# Mutating an antibody Fv against the HigB toxin

The surface covered by this antibody Fv is centred on a helical, arginine-rich stretch of the HigB toxin from Actinomycetes, with adjoining loops and strands that offer hydrophobic side chains. All structures and outcomes here were computed, and none rests on a binding measurement.

Target sequence: MQIEYGDEDLRRLAEDRDITSLRWERAVIAAYRKKLQIVDGAMDMRDLRAMRSVGLERIDTGSAENCYSIRLNEGYRLAFALRLEDADLVVVVLELVDVSVKGGVR

Starting design: VH: QVQLVQSGAEVKKPGASVKLSCKASGYTFLRYDMNWVRQAPGQGLEWIGRITPRYGTTSYAQKFQGRATLTADESTSTAYMELSSLRSEDTAVYFCAREPLLEIFKGFDYWGQGTLVTVSS VL: DIQMTQSPSSLSASVGDRVTITCRASQSINIDLNWYQQKPGKAPKLLIYATDKLESGVPSRFSGSGSGTDFTLTISSLQPEDFATYYCQQNWGYLSTFGQGTKVEIK

Predicted complex (target, then binder):
Amino acid sequence: MQIEYGDEDLRRLAEDRDITSLRWERAVIAAYRKKLQIVDGAMDMRDLRAMRSVGLERIDTGSAENCYSIRLNEGYRLAFALRLEDADLVVVVLELVDVSVKGGVR
Amino acid sequence: QVQLVQSGAEVKKPGASVKLSCKASGYTFLRYDMNWVRQAPGQGLEWIGRITPRYGTTSYAQKFQGRATLTADESTSTAYMELSSLRSEDTAVYFCAREPLLEIFKGFDYWGQGTLVTVSS
Amino acid sequence: DIQMTQSPSSLSASVGDRVTITCRASQSINIDLNWYQQKPGKAPKLLIYATDKLESGVPSRFSGSGSGTDFTLTISSLQPEDFATYYCQQNWGYLSTFGQGTKVEIK
């Protein structure tokens, strides 16, 4: 799937492996980059649904926008919107969501 | 309005093939997957497979792998199912059913009227 | 393929009864479980998707619950139009499977 970015720092982290950020721990950034490779290699959302470790979930925003999240690690999820643009599904990366306060992930 | 209109009933002999059609209207064809489901007389629903028309990718239940072939034609908004090496136990009503591509975890929201295929000697 | 087992295969009930149908998957399907209603001679109709989400136009007396491998369809107060066969469906991953169905008949 094609990937677009709604956050400039997340775009830079994805496009240059030498860049770092103080917004997130190194382990979160490493997980983010790994999960982007999985998304990039997927043909559509069914490839992600089939992967138990991805932990695909719908985000109910109250809007008509199709938003989902996938697991990065026990403390973070990657949130994105899904669009169709001509021939391709496009994942629009939105944010890394801190979910560690809400309880354990197995 | 969303409609899935299927081709008419078929009578076939054992060993023949059948190709069924499902013409879609009232929605953007490439925004949805198309599933095929059959139901033998007095029996339950049996999933055959799915095509993603946008990519031409397919998935098949193990029982139908090698016998069923799903295709789609965007220009006519029509999905097709071909089943080869027909046997009497293939006698069933065959349904097409759409599934949203972007609304994942949504079930099969619209179904065709069904096509009866009868396989007899 | 993931096996889906419905229980019971059939039941008889009166108008106003609470009806419960269960569905078990042979392995975890997360929340990717749908329920369909089918009347004789007609195509199935989607009732519930994603375990507990009610399809538009479906009466609120229908509800779904469960997760992982065990799922339930409940009709809180059975109506005359609810006499039908009900199917669960898993749709997780690349393959989909239906349960064998539960026929709900008038007593």

Residues are numbered sequentially along each chain, not by an antibody numbering scheme. Antibody residues are labelled heavy or light, and mutations always belong to the antibody.

In the starting model, heavy Asp33 and Glu99 formed salt bridges with target Arg46, while heavy Glu99 and light Asp32 paired with target Arg49. Heavy Leu102, Ile104 and Phe105 of CDR-H3 lay across the neighbouring strands and loops. Each variant was compared with the current lead, initially the starting design.

## 1. Heavy L102F

With heavy L102F in CDR-H3, the Fv was predicted to bind far more weakly. Leucine had rested against target Leu82, Arg83 and Leu84, and its backbone had hydrogen-bonded to target Tyr68. The variant could not be placed reliably on the toxin, so its contacts are unknown. A rigid aromatic ring may be too bulky for this spot.

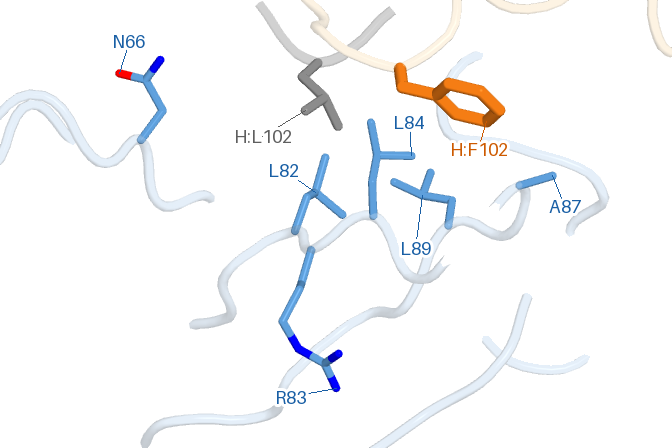
Heavy L102F near target Leu82, Arg83 and Leu84, with the old side chain in gray, the new one in orange and target residues in blue. Each close-up shows one of several predicted models, with close polar atoms joined by dashes; the description keeps to bonds found in a majority of the models.

## 2. Heavy R50K/L101F

Heavy R50K/L101F came out far behind in the prediction. In CDR-H2, heavy Arg50 had leaned on target Arg46 despite their shared charge; lysine lost that packing and sat near both target Arg46 and Arg49. In CDR-H3, heavy Leu101 had only grazed target Leu82 and Leu89, whereas phenylalanine met target Asp44. The salt bridge from heavy Glu99 to target Arg46 also disappeared, which may have outweighed new contacts elsewhere. Either mutation could have been responsible.

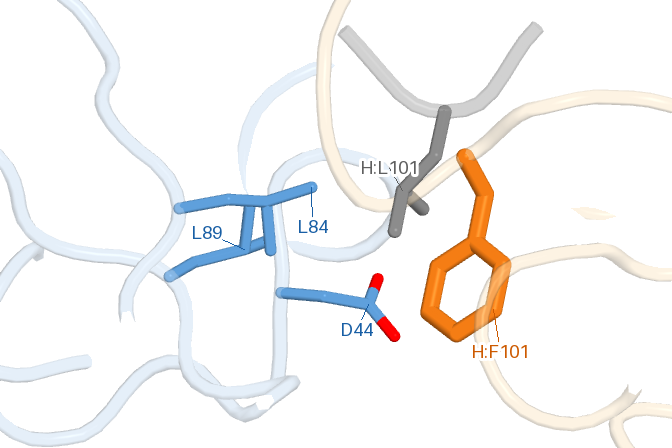
Heavy L101F with target Asp44, Leu84 and Leu89.

## 3. Heavy D33Q/R50Q

The modelled interaction became much weaker with heavy D33Q/R50Q. Both original residues had engaged target Arg46, Asp33 from CDR-H1 through a salt bridge and Arg50 through packing. No trustworthy binding arrangement emerged. Neutral glutamines would remove a repulsion but also an attraction, and the attraction may have mattered more.

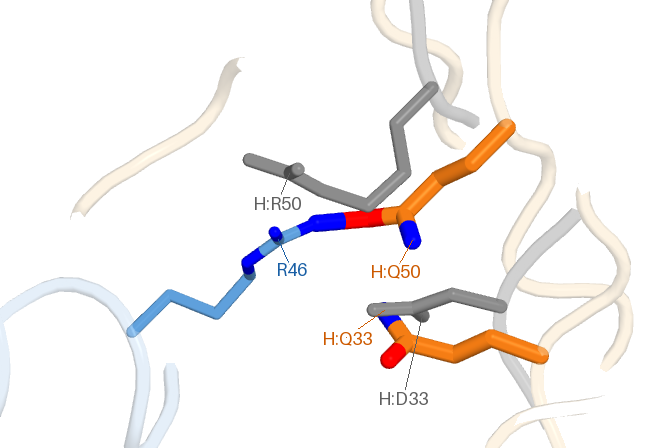
Heavy D33Q and R50Q beside target Arg46.

## 4. Light D32W

Light D32W, in CDR-L1, was predicted to bind more tightly. The aspartate's salt bridge with target Arg49 gave way to tryptophan packing against both that arginine and target Leu56. An indole can cover an arginine's flat guanidinium group and aliphatic stem while reaching a nearby leucine, which plausibly repaid the lost charge pair. Heavy Phe105 also gained contact with target Glu57, while heavy Tyr55 and Thr57 left target Met43. This variant became the current lead.

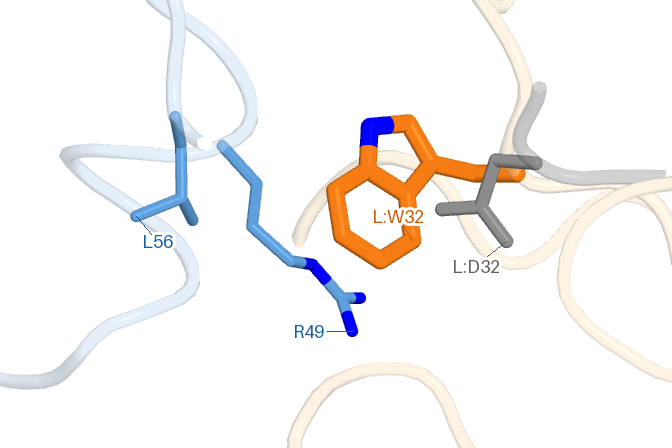
Light D32W with target Arg49 and Leu56.

## 5. Heavy E99R/L101N

Heavy E99R/L101N, both in CDR-H3, was predicted to destabilize the complex severely. In the current lead, heavy Glu99 paired with target Arg46 and heavy Leu101 brushed target Leu82. The variant's position on the toxin was too uncertain to assign contacts. Charge reversal beside an arginine is a likely cause, although the polar asparagine may have contributed.

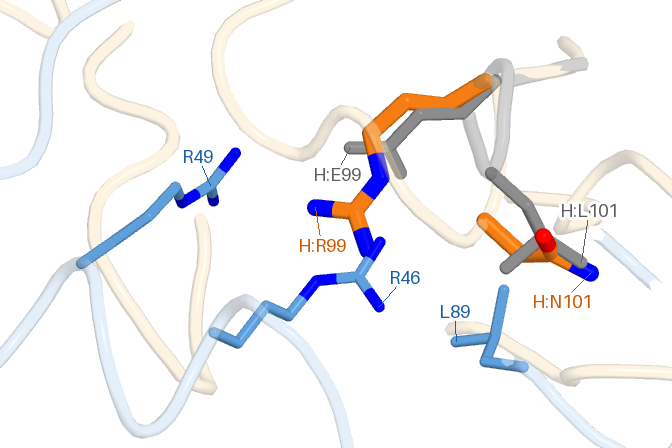
Heavy E99R and L101N, laid onto the earlier design's pose, with target Arg46, Arg49 and Leu89.

## 6. Heavy R31N/L101D

Predicted binding was far worse for heavy R31N/L101D. Heavy Arg31 in CDR-H1 had lain against target Leu84, and heavy Leu101 at the edge of target Leu82. Again there was no dependable model of the complex. Shortening one side chain and charging the other could both be unfavorable beside these leucines.

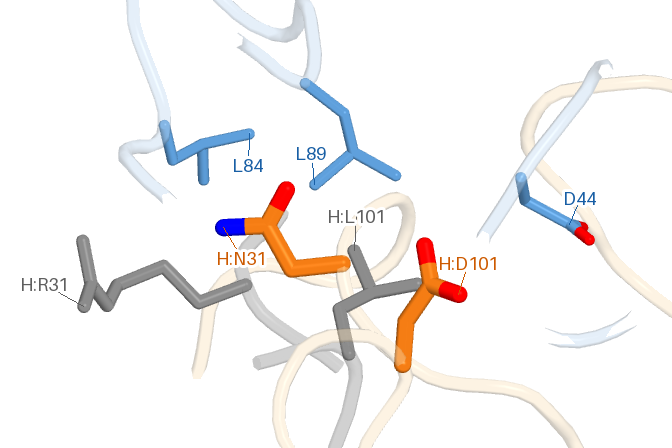
Heavy R31N and L101D near target Asp44, Leu84 and Leu89.

## 7. Heavy I104E with light N91D

Combining heavy I104E with light N91D left the Fv far behind in the prediction. Heavy Ile104 had nestled among target Met45, Leu56 and Tyr68, with backbone hydrogen bonds to target Arg49 and Tyr68. Glutamate instead paired with target Arg58. In CDR-L3, light Asp91 kept the asparagine's backbone hydrogen bond to target Arg49 and added salt bridges to target Arg46 and Arg49. The Fv shifted, and CDR-H2 lost backbone hydrogen bonds on the target. The new charge pairs apparently could not make up for these losses.

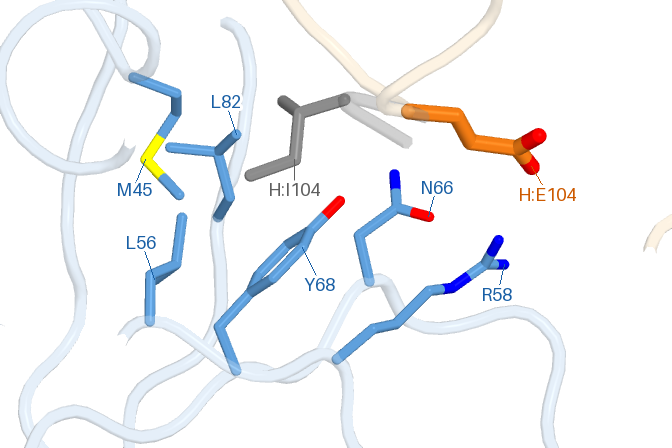
Heavy I104E among target Met45, Leu56, Arg58 and Tyr68.

## 8. Heavy I104Y/F105L

Heavy I104Y/F105L was predicted to bind much more weakly. Tyrosine kept the backbone hydrogen bond to target Arg49 but left the isoleucine's hydrophobic site for target Arg58. Heavy Phe105 had covered target Leu56, Glu57, Arg58 and Tyr68; leucine touched target Met45 and Arg49 instead. Neither residue retained its packing partners, suggesting that this part of CDR-H3 depends on shape as well as hydrophobicity.

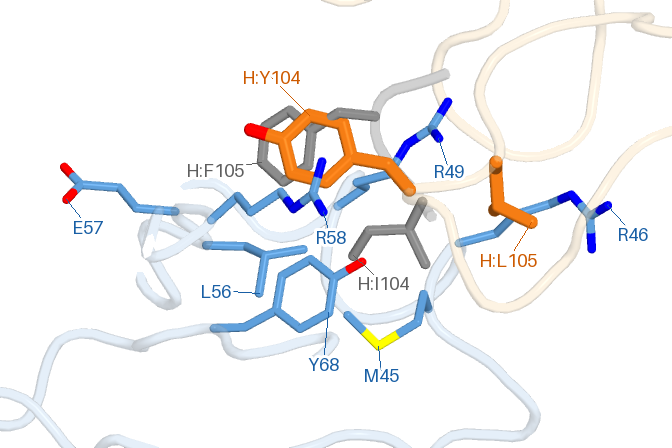
Heavy I104Y and F105L with target Met45, Arg49, Leu56, Arg58 and Tyr68.

## 9. Heavy Y55R with light W92D

The modelled interaction grew stronger when heavy Y55R was joined by light W92D. In CDR-H2, tyrosine had hydrogen-bonded to the backbone of target Ala87 and Leu89; arginine formed a salt bridge with target Asp88. In CDR-L3, light Trp92 had hydrogen-bonded to target Arg49 and covered target Ala50, which aspartate scarcely reached. Meanwhile, light Trp32 gained a hydrogen bond to the backbone of target Arg49. The new salt bridge and a more negative light chain near the basic helix could each have helped. Both mutations were carried forward.

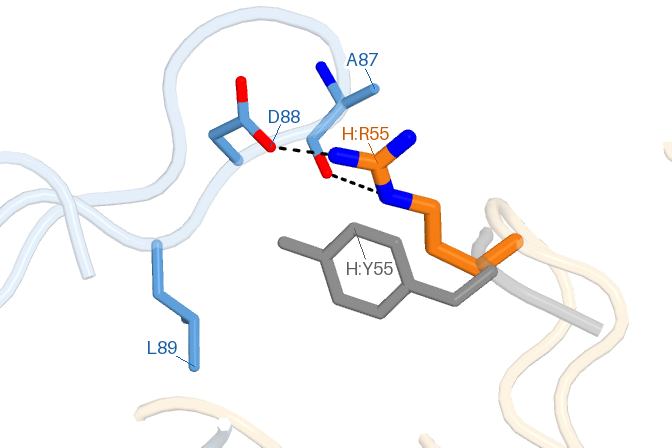
Heavy Y55R with target Ala87, Asp88 and Leu89.

## 10. Heavy R50F with light G93Q

Heavy R50F with light G93Q was predicted to bind worse. Phenylalanine still lay against target Arg46, without the like-charge pairing. In CDR-L3, glutamine made only marginal contact with target Arg46 and Ala50, little more than glycine had. These contacts do not explain the decline.

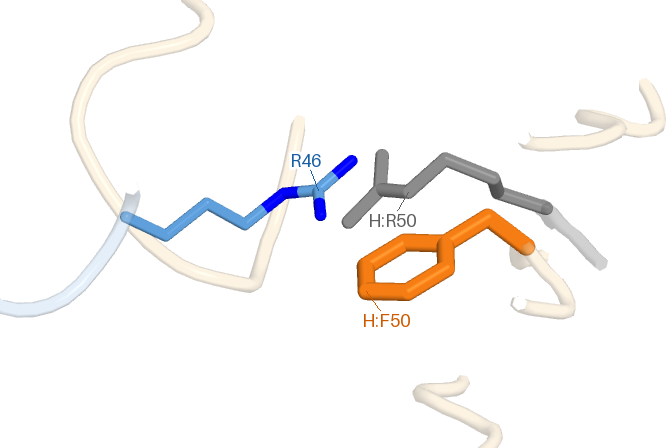
Heavy R50F beside target Arg46.

## 11. Heavy E103Y with light S28L

The pairing of heavy E103Y and light S28L came out behind in the prediction. In CDR-H3, glutamate had skimmed target Asn66 and Tyr68, whereas tyrosine rested on target Arg58. In CDR-L1, leucine packed against target Arg52 but lost the backbone hydrogen bond made by serine. Contacts were gained elsewhere too, so the cause is unclear, though removing an acid near a basic surface may have been costly.

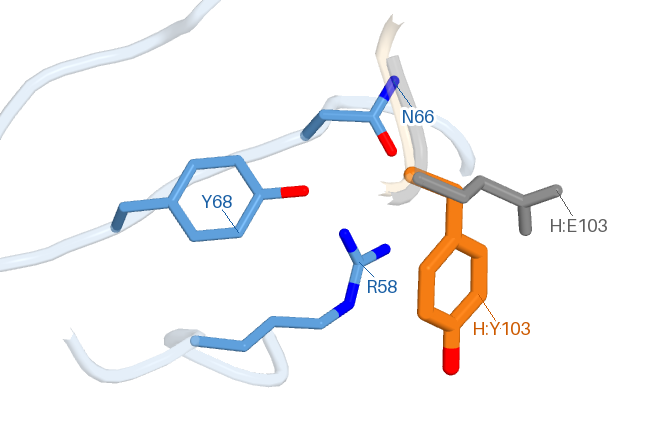
Heavy E103Y with target Arg58, Asn66 and Tyr68.

## 12. Heavy L101F with light S28A

Heavy L101F with light S28A was predicted to destabilize the complex substantially. Phenylalanine reached target Asp44 and Leu89, replacing leucine's faint contact with target Leu82. Alanine lost the backbone hydrogen bond to target Arg52 and hardly touched it. Every variant that replaced heavy Leu101 had now fallen far behind, hinting that it supports the CDR-H3 conformation, but each had carried a second mutation.

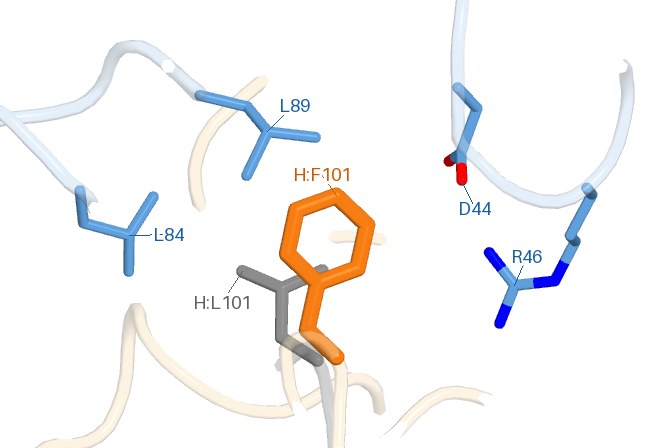
Heavy L101F with target Asp44, Arg46, Leu84 and Leu89.

## 13. Heavy E103D with light S28R

With heavy E103D and light S28R, the Fv was predicted to bind better. The shorter aspartate formed a salt bridge with target Arg58 that glutamate had not made. Light Arg28 exchanged serine's backbone hydrogen bond for packing against target Arg52, despite their like charges, and light Asn30 gained a hydrogen bond to the backbone of target Arg49. The salt bridge is an appealing explanation, but neither mutation was tested alone. Both entered the current lead.

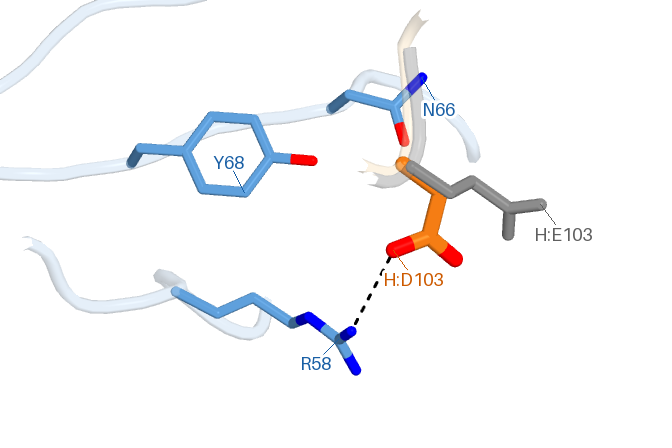
Heavy E103D with target Arg58, Asn66 and Tyr68.

## 14. Light N91R

Light N91R weakened the modelled interaction. The backbone hydrogen bond to target Arg49 survived, but the new side chain put a positive charge beside that same arginine. With no compensating contact, repulsion is the likely reason.

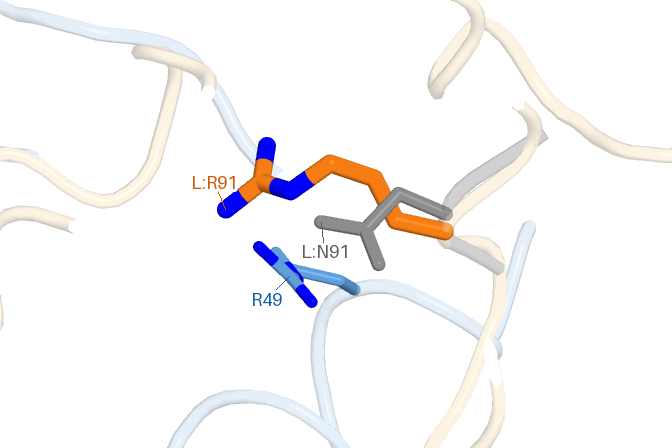
Light N91R beside target Arg49.

## 15. Heavy F105M with light G93D

Predicted binding was weaker for heavy F105M with light G93D. Methionine retained target Arg58 and Tyr68 but lost target Leu56 and Glu57, suggesting that a flexible chain covers this patch less well than a ring. Light Asp93, like glycine, stayed at the fringe of target Arg46 and Ala50. Heavy Arg55 also lost its salt bridge, and light Trp32 its hydrogen bond.

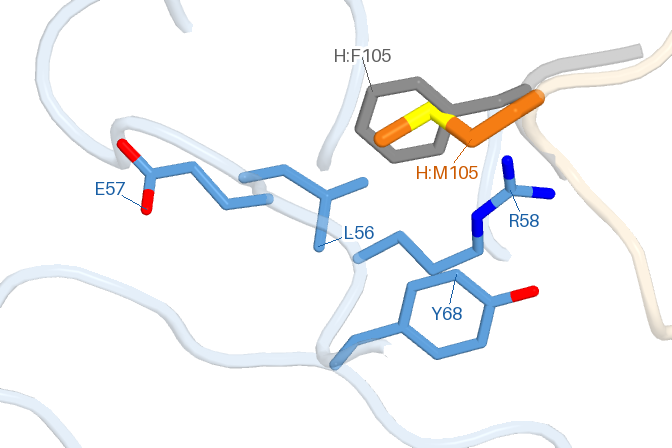
Heavy F105M with target Leu56, Glu57, Arg58 and Tyr68.

## 16. Heavy E99Q with light Y94K

Heavy E99Q with light Y94K came out far behind in the prediction. Glutamine reduced the salt bridge with target Arg46 to a hydrogen bond. In CDR-L3, light Tyr94 had lain across target Asp44, Arg46 and Asp47 and hydrogen-bonded to the last; lysine found no lasting partner despite the nearby acids. Light Asn30 also lost its contacts. Either substitution could account for much of the loss.

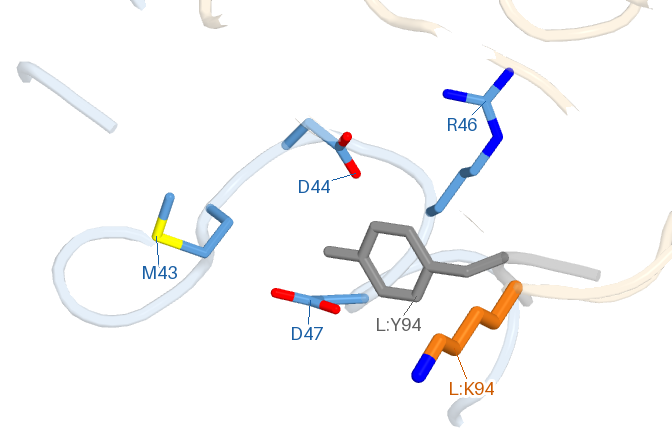
Light Y94K with target Met43, Asp44, Arg46 and Asp47.

## The final design

Variant 13 was the best overall, carrying heavy Y55R/E103D and light S28R/D32W/W92D. It was predicted to bind far better than the starting design, with a confidently modelled interface.

Final design: VH: QVQLVQSGAEVKKPGASVKLSCKASGYTFLRYDMNWVRQAPGQGLEWIGRITPRRGTTSYAQKFQGRATLTADESTSTAYMELSSLRSEDTAVYFCAREPLLDIFKGFDYWGQGTLVTVSS VL: DIQMTQSPSSLSASVGDRVTITCRASQRINIWLNWYQQKPGKAPKLLIYATDKLESGVPSRFSGSGSGTDFTLTISSLQPEDFATYYCQQNDGYLSTFGQGTKVEIK

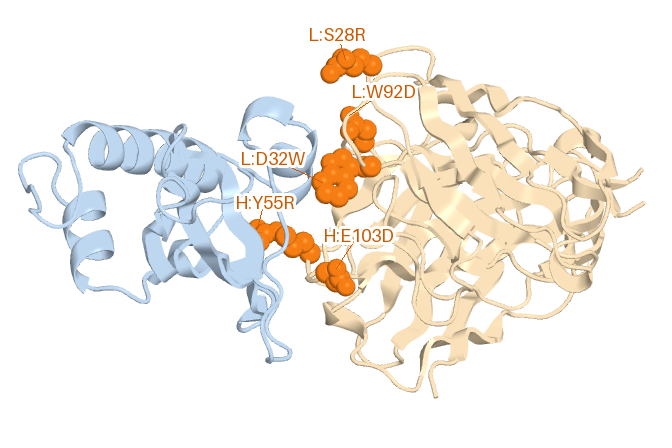
The whole final complex, with the target in pale blue, the binder in pale orange and side chains that differ from the start as orange spheres.

## What this target wants from a binder

The predictions favor a closely fitted hydrophobic CDR-H3: heavy Leu102 on target Leu82 to Leu84, heavy Ile104 among target Met45, Leu56 and Tyr68, and aromatic heavy Phe105 across target Leu56 to Arg58. Along the helix, they favor light Trp32 over target Arg49 and Leu56, and light Tyr94 against target Asp47.

Around this core, the favored design places acids at heavy 33 and 99 for target Arg46, aspartate at heavy 103 for target Arg58, and arginine at heavy 55 for target Asp88. Support for these charge pairs comes from combined mutations, so their individual worth is uncertain.

The predictions argue against phenylalanine at heavy 102 and a positive charge at light 91. More tentatively, they discourage replacing heavy Arg50 or Leu101, removing the acids beside target Arg46, or trading the packing of heavy Ile104 for extra salt bridges.